Client: My target is an XRE-family HTH domain transcriptional regulator from Streptosporangiaceae.

Target sequence: MTTRQVVAPGRLNQNPKAVRRQRLIAGLSQKALAEKAGVSANHMCNIERGHRSASVEMLHRIATALECDIEGLLAE

Starting antibody Fv: VH: QVQLQESGPELVKPGASVKISCKASGYTSTNASNSWVKQSNGKSLEWIGIIFTQRGKTNYNQKFKGKATLTVDQASSTAYMQLNSLTSEDSAVYYCVREEIIEKPYFYWGQGTTLTVSS VL: DIVLTQSPSSIYASLGERVTLTCKASQDIYFLVNWFQQKPGKSPKTLIYRASELADGVPSRFSGGGSGQDYSLTISSLEFEDIGIYYCLQDFSRPYTFGGGTRLEIK

Folding the sequences together gives this model.
Amino acid sequence: MTTRQVVAPGRLNQNPKAVRRQRLIAGLSQKALAEKAGVSANHMCNIERGHRSASVEMLHRIATALECDIEGLLAE
Amino acid sequence: QVQLQESGPELVKPGASVKISCKASGYTSTNASNSWVKQSNGKSLEWIGIIFTQRGKTNYNQKFKGKATLTVDQASSTAYMQLNSLTSEDSAVYYCVREEIIEKPYFYWGQGTTLTVSS
Amino acid sequence: DIVLTQSPSSIYASLGERVTLTCKASQDIYFLVNWFQQKPGKSPKTLIYRASELADGVPSRFSGGGSGQDYSLTISSLEFEDIGIYYCLQDFSRPYTFGGGTRLEIK
């Protein structure tokens, strides 16, 4: 989120399982996706495990690197 | 930083096809997207579709499926749009629009390609 | 498809005046809105991305804001060079869609 969280405190902006699924479909390791999206490998791991919320800006970069729609990466 | 150069204006007959090019220069990466936009009557803007440069995956506005075909040559940093079965309704200015992932991730616009379908 | 409704359709304003343009989406677009300026006879130029980020080279008198379905572009002090048409675009959900534009004139 560029200015604030979209959802209530303690919730994630992303759906971690959807992020992992799209990464596997794209044939990318976490390290490779992190590199393409300009995030650290540790940060990418935490996003996929649900330990850290990704900002909308970061999810947009991740979606572009995965060549998928950001809507499919968001939490419901 | 990114600069986009489209091919020049086209005057074509109904039923023909045309292929518009868009060459990216300056800082360009293998990780970008290229969209195409139609501007009718100097005002109305419509998104035609997008192609991603890494795997060449495409997504089209339903309105332009069958009309437009998007391709990319990653080696030359050039995106292409082919428009088929041209009619007078296809007369417009066509813009290529590119977004890089990492550095300054916003839309860069080409200068536009004017297409005139005489009829 | 997400509909973007821009208002007003036209603005006539004096030099130095504060001007605000709005862009309303038919659903939440999560700050994924872009603002473009198209000067007469020119291609569009990005002013604002992700609702509030200034593109390189854009004067600081331009700012963007909003959330949810309601977004705005503000020019803090209008200048002659600001004449043109302003468009918003959502890049949240495909197909990406534009607003109808706001024409800005100097009185």
């Amino acid at each position: 989120m560029t200015t604030r969280q979209v959802v209530a405190p303690g919730r994630l902006n992303q759906n971690p399982k959807a992020v992992r699924r799209q990464r596997l479909i794209a044939g990318l390791s976490q390290k490779a996706l992190a590199e393409k999206a300009g995030v650290s490998a540790n940060h990418m791991c935490n996003i996929e495990r649900g330990h850290r919320s990704a900002s909308v800006e970061m999810l947009h970069r991740i979606a572009t690197a995965l060549e998928c729609d950001i809507e499919g990466l968001l939490a419901e | 930083q990114v600069q986009l150069q489209e091919s020049g204006p086209e005057l074509v007959k109904p039923g023909a096809s045309v292929k518009i090019s868009c060459k990216a220069s300056g800082y360009t990466s293998t990780n970008a997207s290229n969209s195409w936009v139609k501007q009718s009557n100097g005002k109305s803007l419509e998104w035609i579709g997008i192609i991603f440069t890494q795997r060449g995956k495409t997504n089209y506005n339903q309105k332009f499926k069958g009309k437009a075909t998007l391709t990319v040559d990653q080696a030359s940093s050039t995106a292409y749009m082919q428009l088929n079965s041209l009619t007078s309704e296809d007369s417009a200015v066509y813009y290529c629009v590119r977004e890089e992932i990492i550095e300054k991730p916003y839309f860069y616009w080409g200068q536009g390609t004017t297409l005139t379908v005489s009829s | 498809d997400i509909v973007l409704t821009q208002s007003p359709s036209s603005i006539y304003a004096s030099l130095g005046e504060r001007v605000t343009l709005t862009c309303k989406a038919s659903q939440d677009i999560y700050f994924l809105v872009n603002w473009f300026q198209q000067k007469p006879g020119k291609s569009p130029k990005t002013l604002i991305y992700r609702a509030s980020e200034l593109a390189d080279g854009v004067p600081s008198r331009f700012s963007g804001g909003g959330s949810g379905q309601d977004y705005s572009l503000t020019i803090s002090s209008l200048e002659f060079e600001d004449i043109g048409i302003y468009y918003c675009l959502q890049d949240f959900s495909r197909p990406y869609t534009f607003g109808g534009g706001t024409r800005l004139e100097i009185k």

Consultant: Every structure and outcome here is a computed prediction, not a measurement.

Client: Numbering each chain sequentially, is the heavy F52W variant worth synthesizing for tighter predicted binding?

Consultant: No, it is predicted to bind far worse. Heavy Phe52 packs against target Thr64 and Glu67, whereas the variant cannot be docked reliably. Tryptophan may be too bulky here.

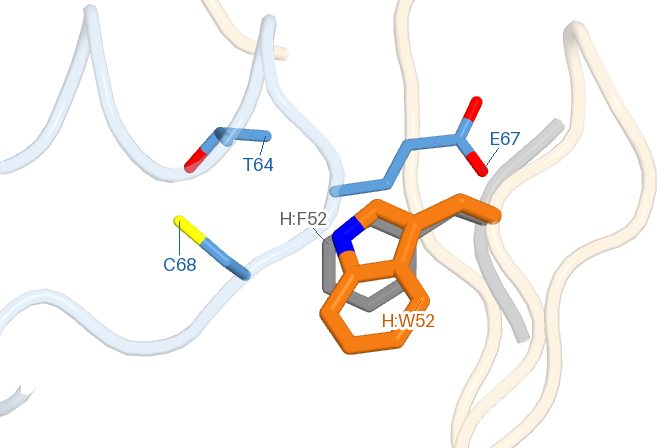
Heavy F52W near target Thr64, Glu67 and Cys68, with the old side chain gray, the new orange and the target blue. Only one of the repeated predictions is pictured each time, with dashes for its possible hydrogen bonds; a bond that most other predictions lack is treated as absent in the text.

Client: Would heavy F52H with heavy I101E be expected to raise or lower binding?

Consultant: Lower it, most likely. Heavy Ile101 rests against target Arg61, Thr64 and Ala65. Both substitutions make hydrophobic contact residues polar, but with the variant's placement uncertain, neither can be singled out.

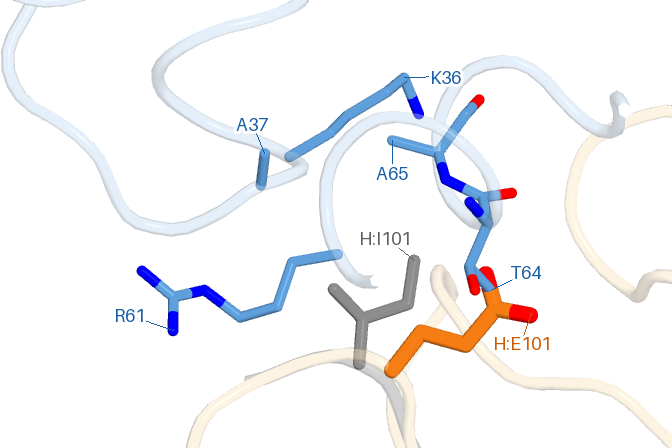
Heavy I101E overlaid on the earlier pose, near target Arg61, Thr64 and Ala65.

Client: Would heavy F52Y be a step backward?

Consultant: No, a predicted step forward, and it becomes the parent sequence. Tyrosine keeps the packing on target Thr64 and Glu67. Its hydroxyl may suit these polar neighbors, though no new contact explains the gain.

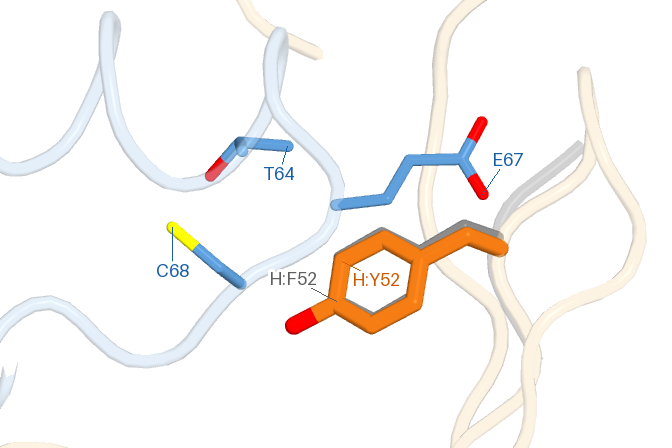
Heavy F52Y near target Thr64, Glu67 and Cys68.

Client: Does light Y30H gain or lose modelled affinity?

Consultant: Neither; predicted affinity is conserved. Either ring lies against target Leu74, so this contact seems tolerant. The parent sequence keeps tyrosine.

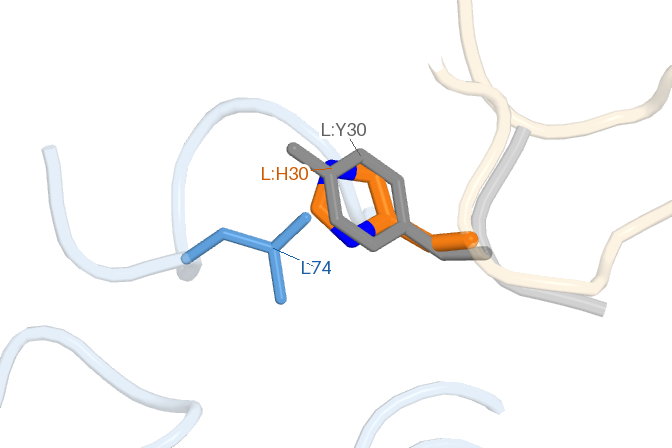
Light Y30H beside target Leu74.

Client: How is light S93R expected to change binding?

Consultant: It boosts predicted binding and is carried forward. Serine hydrogen-bonds to target Glu71; arginine packs against it and forms a salt bridge, so charge pairing plausibly helps. Meanwhile, heavy Arg55 trades hydrogen bonds at target Leu66 and Glu67 for one to the Ala26 backbone.

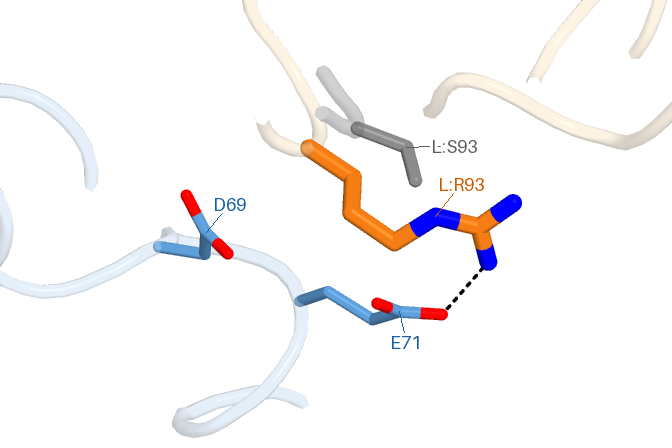
Light S93R near target Asp69 and Glu71.

Client: Is heavy N31W with light F92N worth making?

Consultant: No, much weaker binding is expected. Heavy Asn31 sits against target Lys36, and light Phe92 covers target Ile70, Glu71 and Leu74. No dependable pose emerges for the variant. Crowding at the first site or lost hydrophobic cover at the second could be responsible.

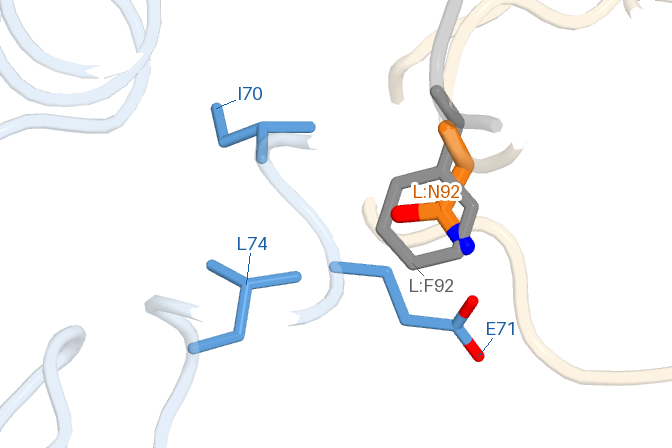
Light F92N near target Ile70, Glu71 and Leu74.

Client: Would heavy K57R with heavy E99Y be predicted to raise or lower binding?

Consultant: Raise it, most likely, and both join the parent sequence. Heavy Tyr99 preserves glutamate's hydrogen bond to target His60 while packing on His60 and Thr64. Heavy Arg57 still leans on target Glu67 but loses lysine's bond to its backbone. The ring's packing is a plausible benefit, though this variant cannot separate the substitutions.

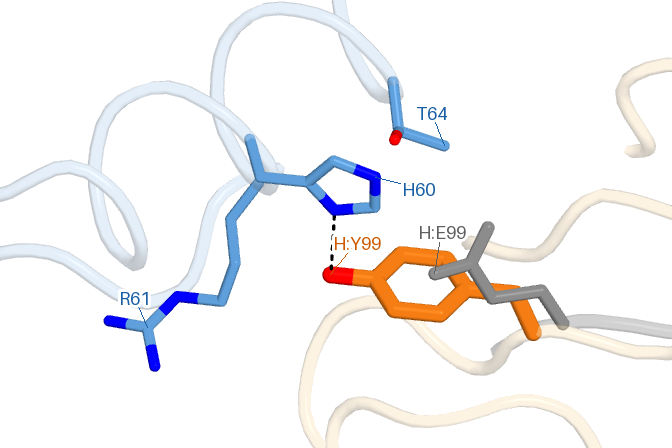
Heavy E99Y near target His60, Arg61 and Thr64.

Client: Would heavy Q54G with heavy P105G be a setback?

Consultant: No, a modelled advance, and both are kept. Heavy Gln54 has no stable contact in the parent sequence, and glycine only grazes target Glu67. Heavy Pro105 brushes target Glu57, a contact glycine gives up. Heavy Arg55 regains its hydrogen bonds at target Leu66 and Glu67, so added flexibility may let the loops settle.

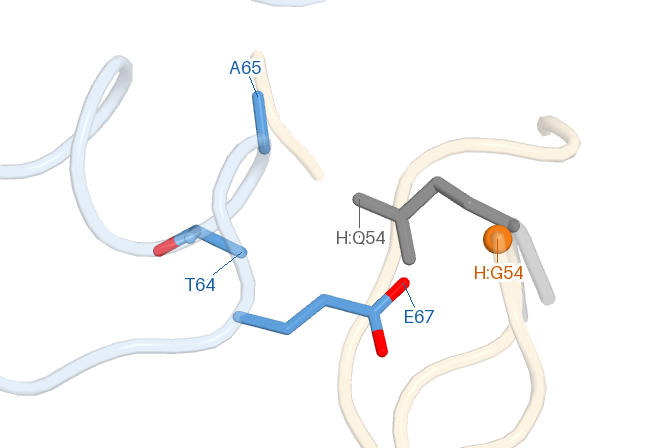
Heavy Q54G near target Thr64, Ala65 and Glu67.

Client: Do heavy Y52R, heavy Y99K and light Q27N together gain or lose computed affinity?

Consultant: They lose a great deal of predicted affinity. The antibody docks differently: heavy Lys99 forms salt bridges with target Asp69 and Glu71, heavy Arg52 makes only glancing contacts, and light Asn27 loses glutamine's faint touch on Glu71. The new charge pairs apparently cannot replace the tyrosines' packing around target Thr64.

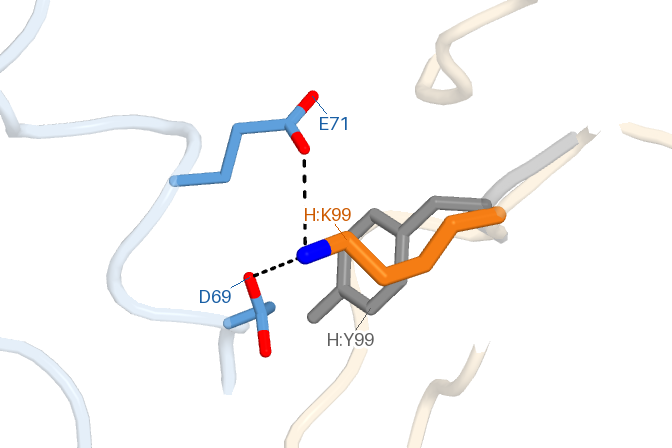
Heavy Y99K near target Asp69 and Glu71, with the old binder overlaid on the new pose.

Client: What do heavy S33N and heavy Y52W do to modelled binding?

Consultant: They erode it, in the prediction. Heavy position 33 only skims target Thr64 either way. Heavy Trp52 hydrogen-bonds to the Thr64 backbone instead of packing on that residue, and heavy Arg55 loses contacts with target Ala26, Leu66 and Glu67. That again suggests tryptophan fits poorly.

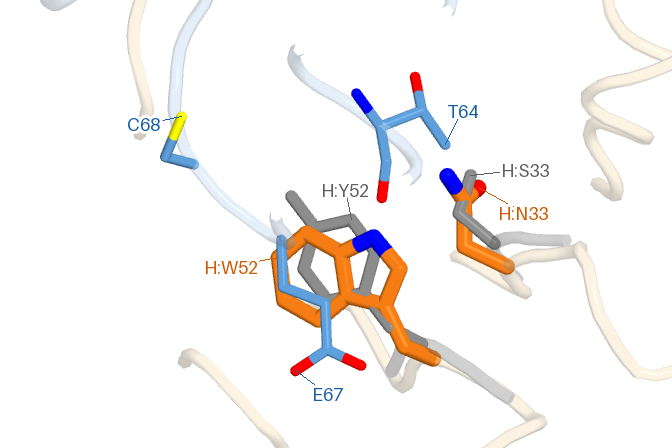
Heavy Y52W and S33N near target Thr64, Glu67 and Cys68.

Client: Is heavy R57K worth synthesizing?

Consultant: Probably not; predicted binding looks unchanged, so arginine stays. Both residues pack on and hydrogen-bond with target Glu67. This points to heavy E99Y as the likelier source of the earlier joint gain.

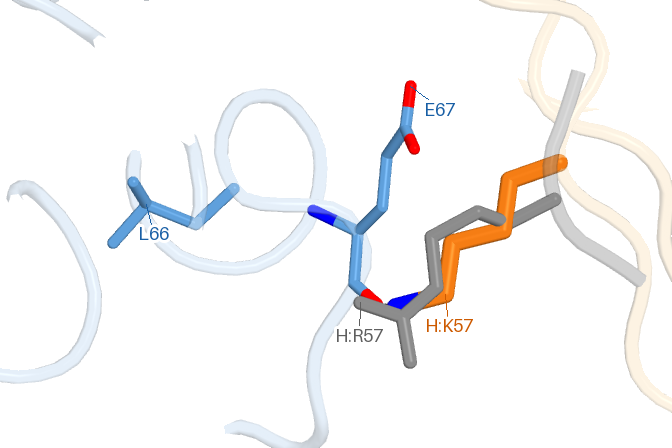
Heavy R57K near target Leu66 and Glu67.

Client: Would heavy N31V be expected to raise or lower binding?

Consultant: Neither, most likely, and it is set aside. Valine gives up asparagine's hydrogen bond to target Lys36 but packs on both Lys36 and Ala65, perhaps an even trade.

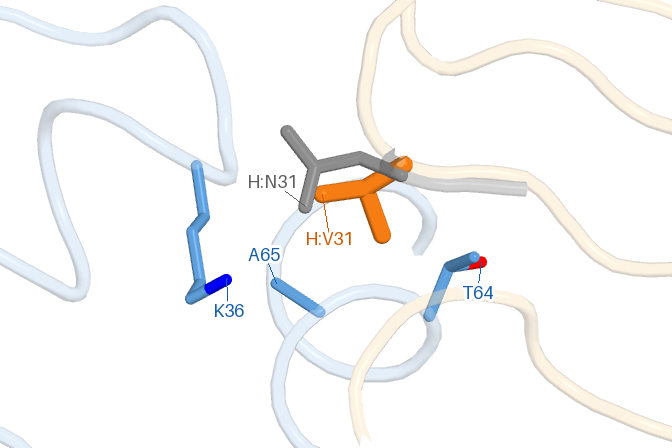
Heavy N31V near target Lys36, Thr64 and Ala65.

Client: Would heavy Y52F with heavy Y99R be a step backward?

Consultant: Yes, predicted binding worsens sharply. Heavy Phe52 retains tyrosine's contacts, though it was the less favored ring earlier. Heavy Arg99 hydrogen-bonds to target His60 and Thr64 but no longer packs on Thr64, and light Arg50 loses its salt bridge to target Glu57. Positive charge near target Arg61 may add to the cost.

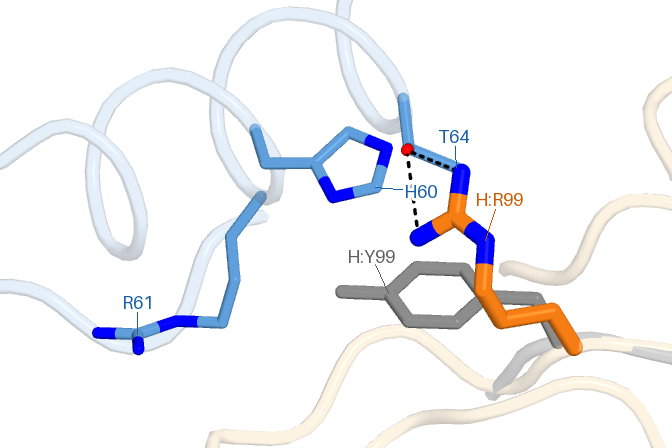
Heavy Y99R near target His60, Arg61 and Thr64.

Client: Is light D91H expected to gain or lose affinity?

Consultant: It loses predicted affinity. Aspartate hydrogen-bonds to target His60, and histidine adds further bonding and packing there. However, light Tyr30, Leu32 and Arg50 lose their packing on target Leu74, Ile70 and Val56, respectively. The larger ring may displace its neighbors.

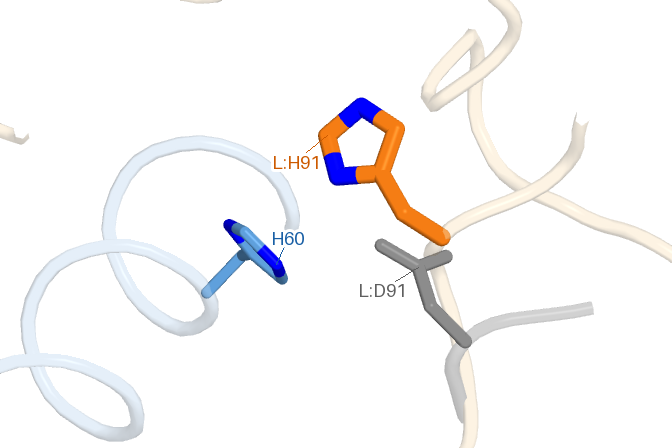
Light D91H beside target His60.

Client: How do heavy R55N and heavy Y99M change computed binding?

Consultant: They leave predicted binding about as is, and neither is adopted. Heavy Asn55 reduces arginine's network with target Ala26, Leu66 and Glu67 to a hydrogen bond with Glu67. Heavy Met99 keeps the packing on target Thr64 but lets go of His60. A new salt bridge from heavy Arg57 to Glu67 may compensate.

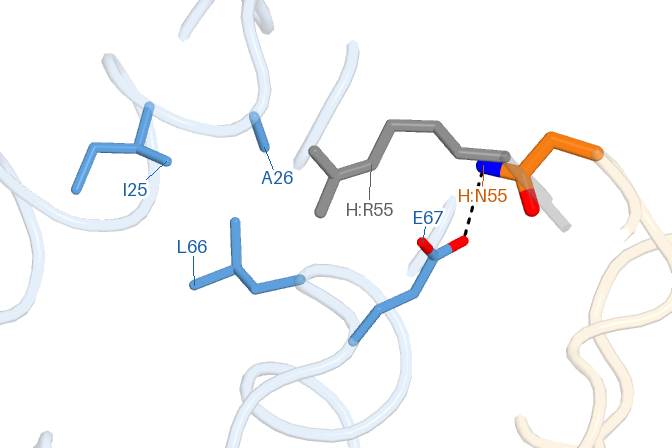
Heavy R55N near target Ala26, Leu66 and Glu67.

Client: Is a variant with heavy N31V, heavy I101V and light F92L worth making?

Consultant: Yes, it is predicted to bind better, and it becomes the parent sequence. Heavy Val31 again packs on target Lys36 and Ala65, while heavy Val101 releases Ala65 but keeps target Ala37, Arg61 and Thr64. Light Leu92 leaves target Leu74 and adds a backbone hydrogen bond with Ile70 to the existing one with Glu71. Smaller hydrophobic residues may seat better together; N31V alone was neutral, and the other two are not isolated.

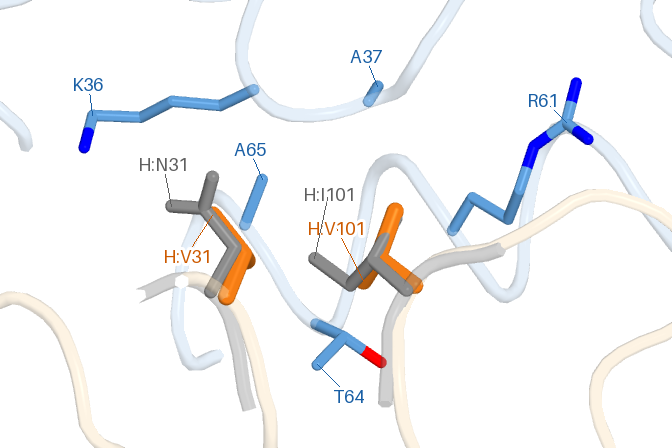
Heavy I101V and N31V near target Lys36, Ala37, Arg61, Thr64 and Ala65.

Client: Would light R94F be predicted to raise or lower binding?

Consultant: Neither; it is expected to leave binding unchanged, so arginine stays. Phenylalanine preserves the packing on target Cys68 and Asp69 and the backbone hydrogen bond to Asp69. The lost salt bridge to Asp69 appears dispensable, or is offset by small gains elsewhere.

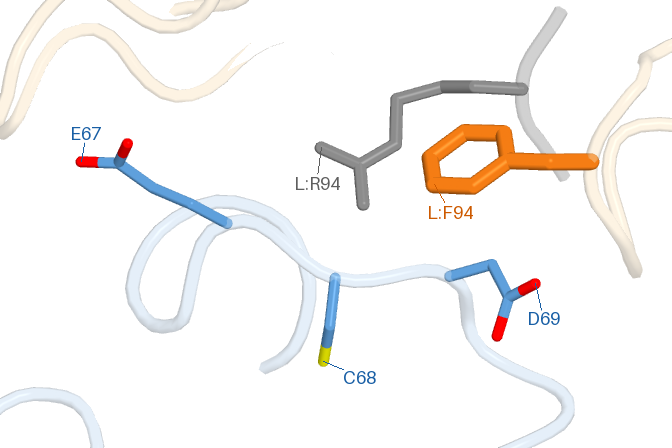
Light R94F near target Glu67, Cys68 and Asp69.

Client: Which design is best overall?

Consultant: The one carrying heavy N31V, F52Y, Q54G, K57R, E99Y, I101V and P105G, plus light F92L and S93R. It is predicted to bind far better than the start, with a confidently modelled interface.

Final sequence: VH: QVQLQESGPELVKPGASVKISCKASGYTSTVASNSWVKQSNGKSLEWIGIIYTGRGRTNYNQKFKGKATLTVDQASSTAYMQLNSLTSEDSAVYYCVRYEVIEKGYFYWGQGTTLTVSS VL: DIVLTQSPSSIYASLGERVTLTCKASQDIYFLVNWFQQKPGKSPKTLIYRASELADGVPSRFSGGGSGQDYSLTISSLEFEDIGIYYCLQDLRRPYTFGGGTRLEIK

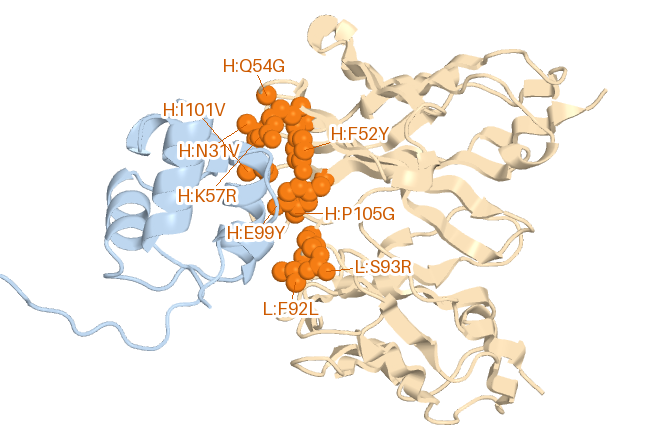
The final complex, with the target pale blue, the binder pale orange and side chains that differ from the start as orange spheres.

Client: What does this target want from a binder?

Consultant: The predictions favor uncharged packing along the target helix bearing His60, Arg61 and Thr64: tyrosine at heavy 52, tyrosine or possibly methionine at heavy 99, and a compact hydrophobic residue at heavy 101.

Along the target's acidic stretch, they favor arginine at light 93 for Glu71, either arginine or lysine at heavy 57 for Glu67, and leucine at light 92, whose backbone bonds with Ile70 and Glu71. Light 91 is better left as aspartate, facing target His60. Glycines at heavy 54 and 105 help as a pair, while light 30 and 94 tolerate the alternatives tried.

They disfavor tryptophan at heavy 52 and histidine at light 91. Combinations with positive charge at heavy 99, glutamate at heavy 101, or tryptophan at heavy 31 alongside asparagine at light 92 also fare poorly, though individual blame is uncertain. An added bond is no assurance of a predicted gain when the surrounding packing suffers.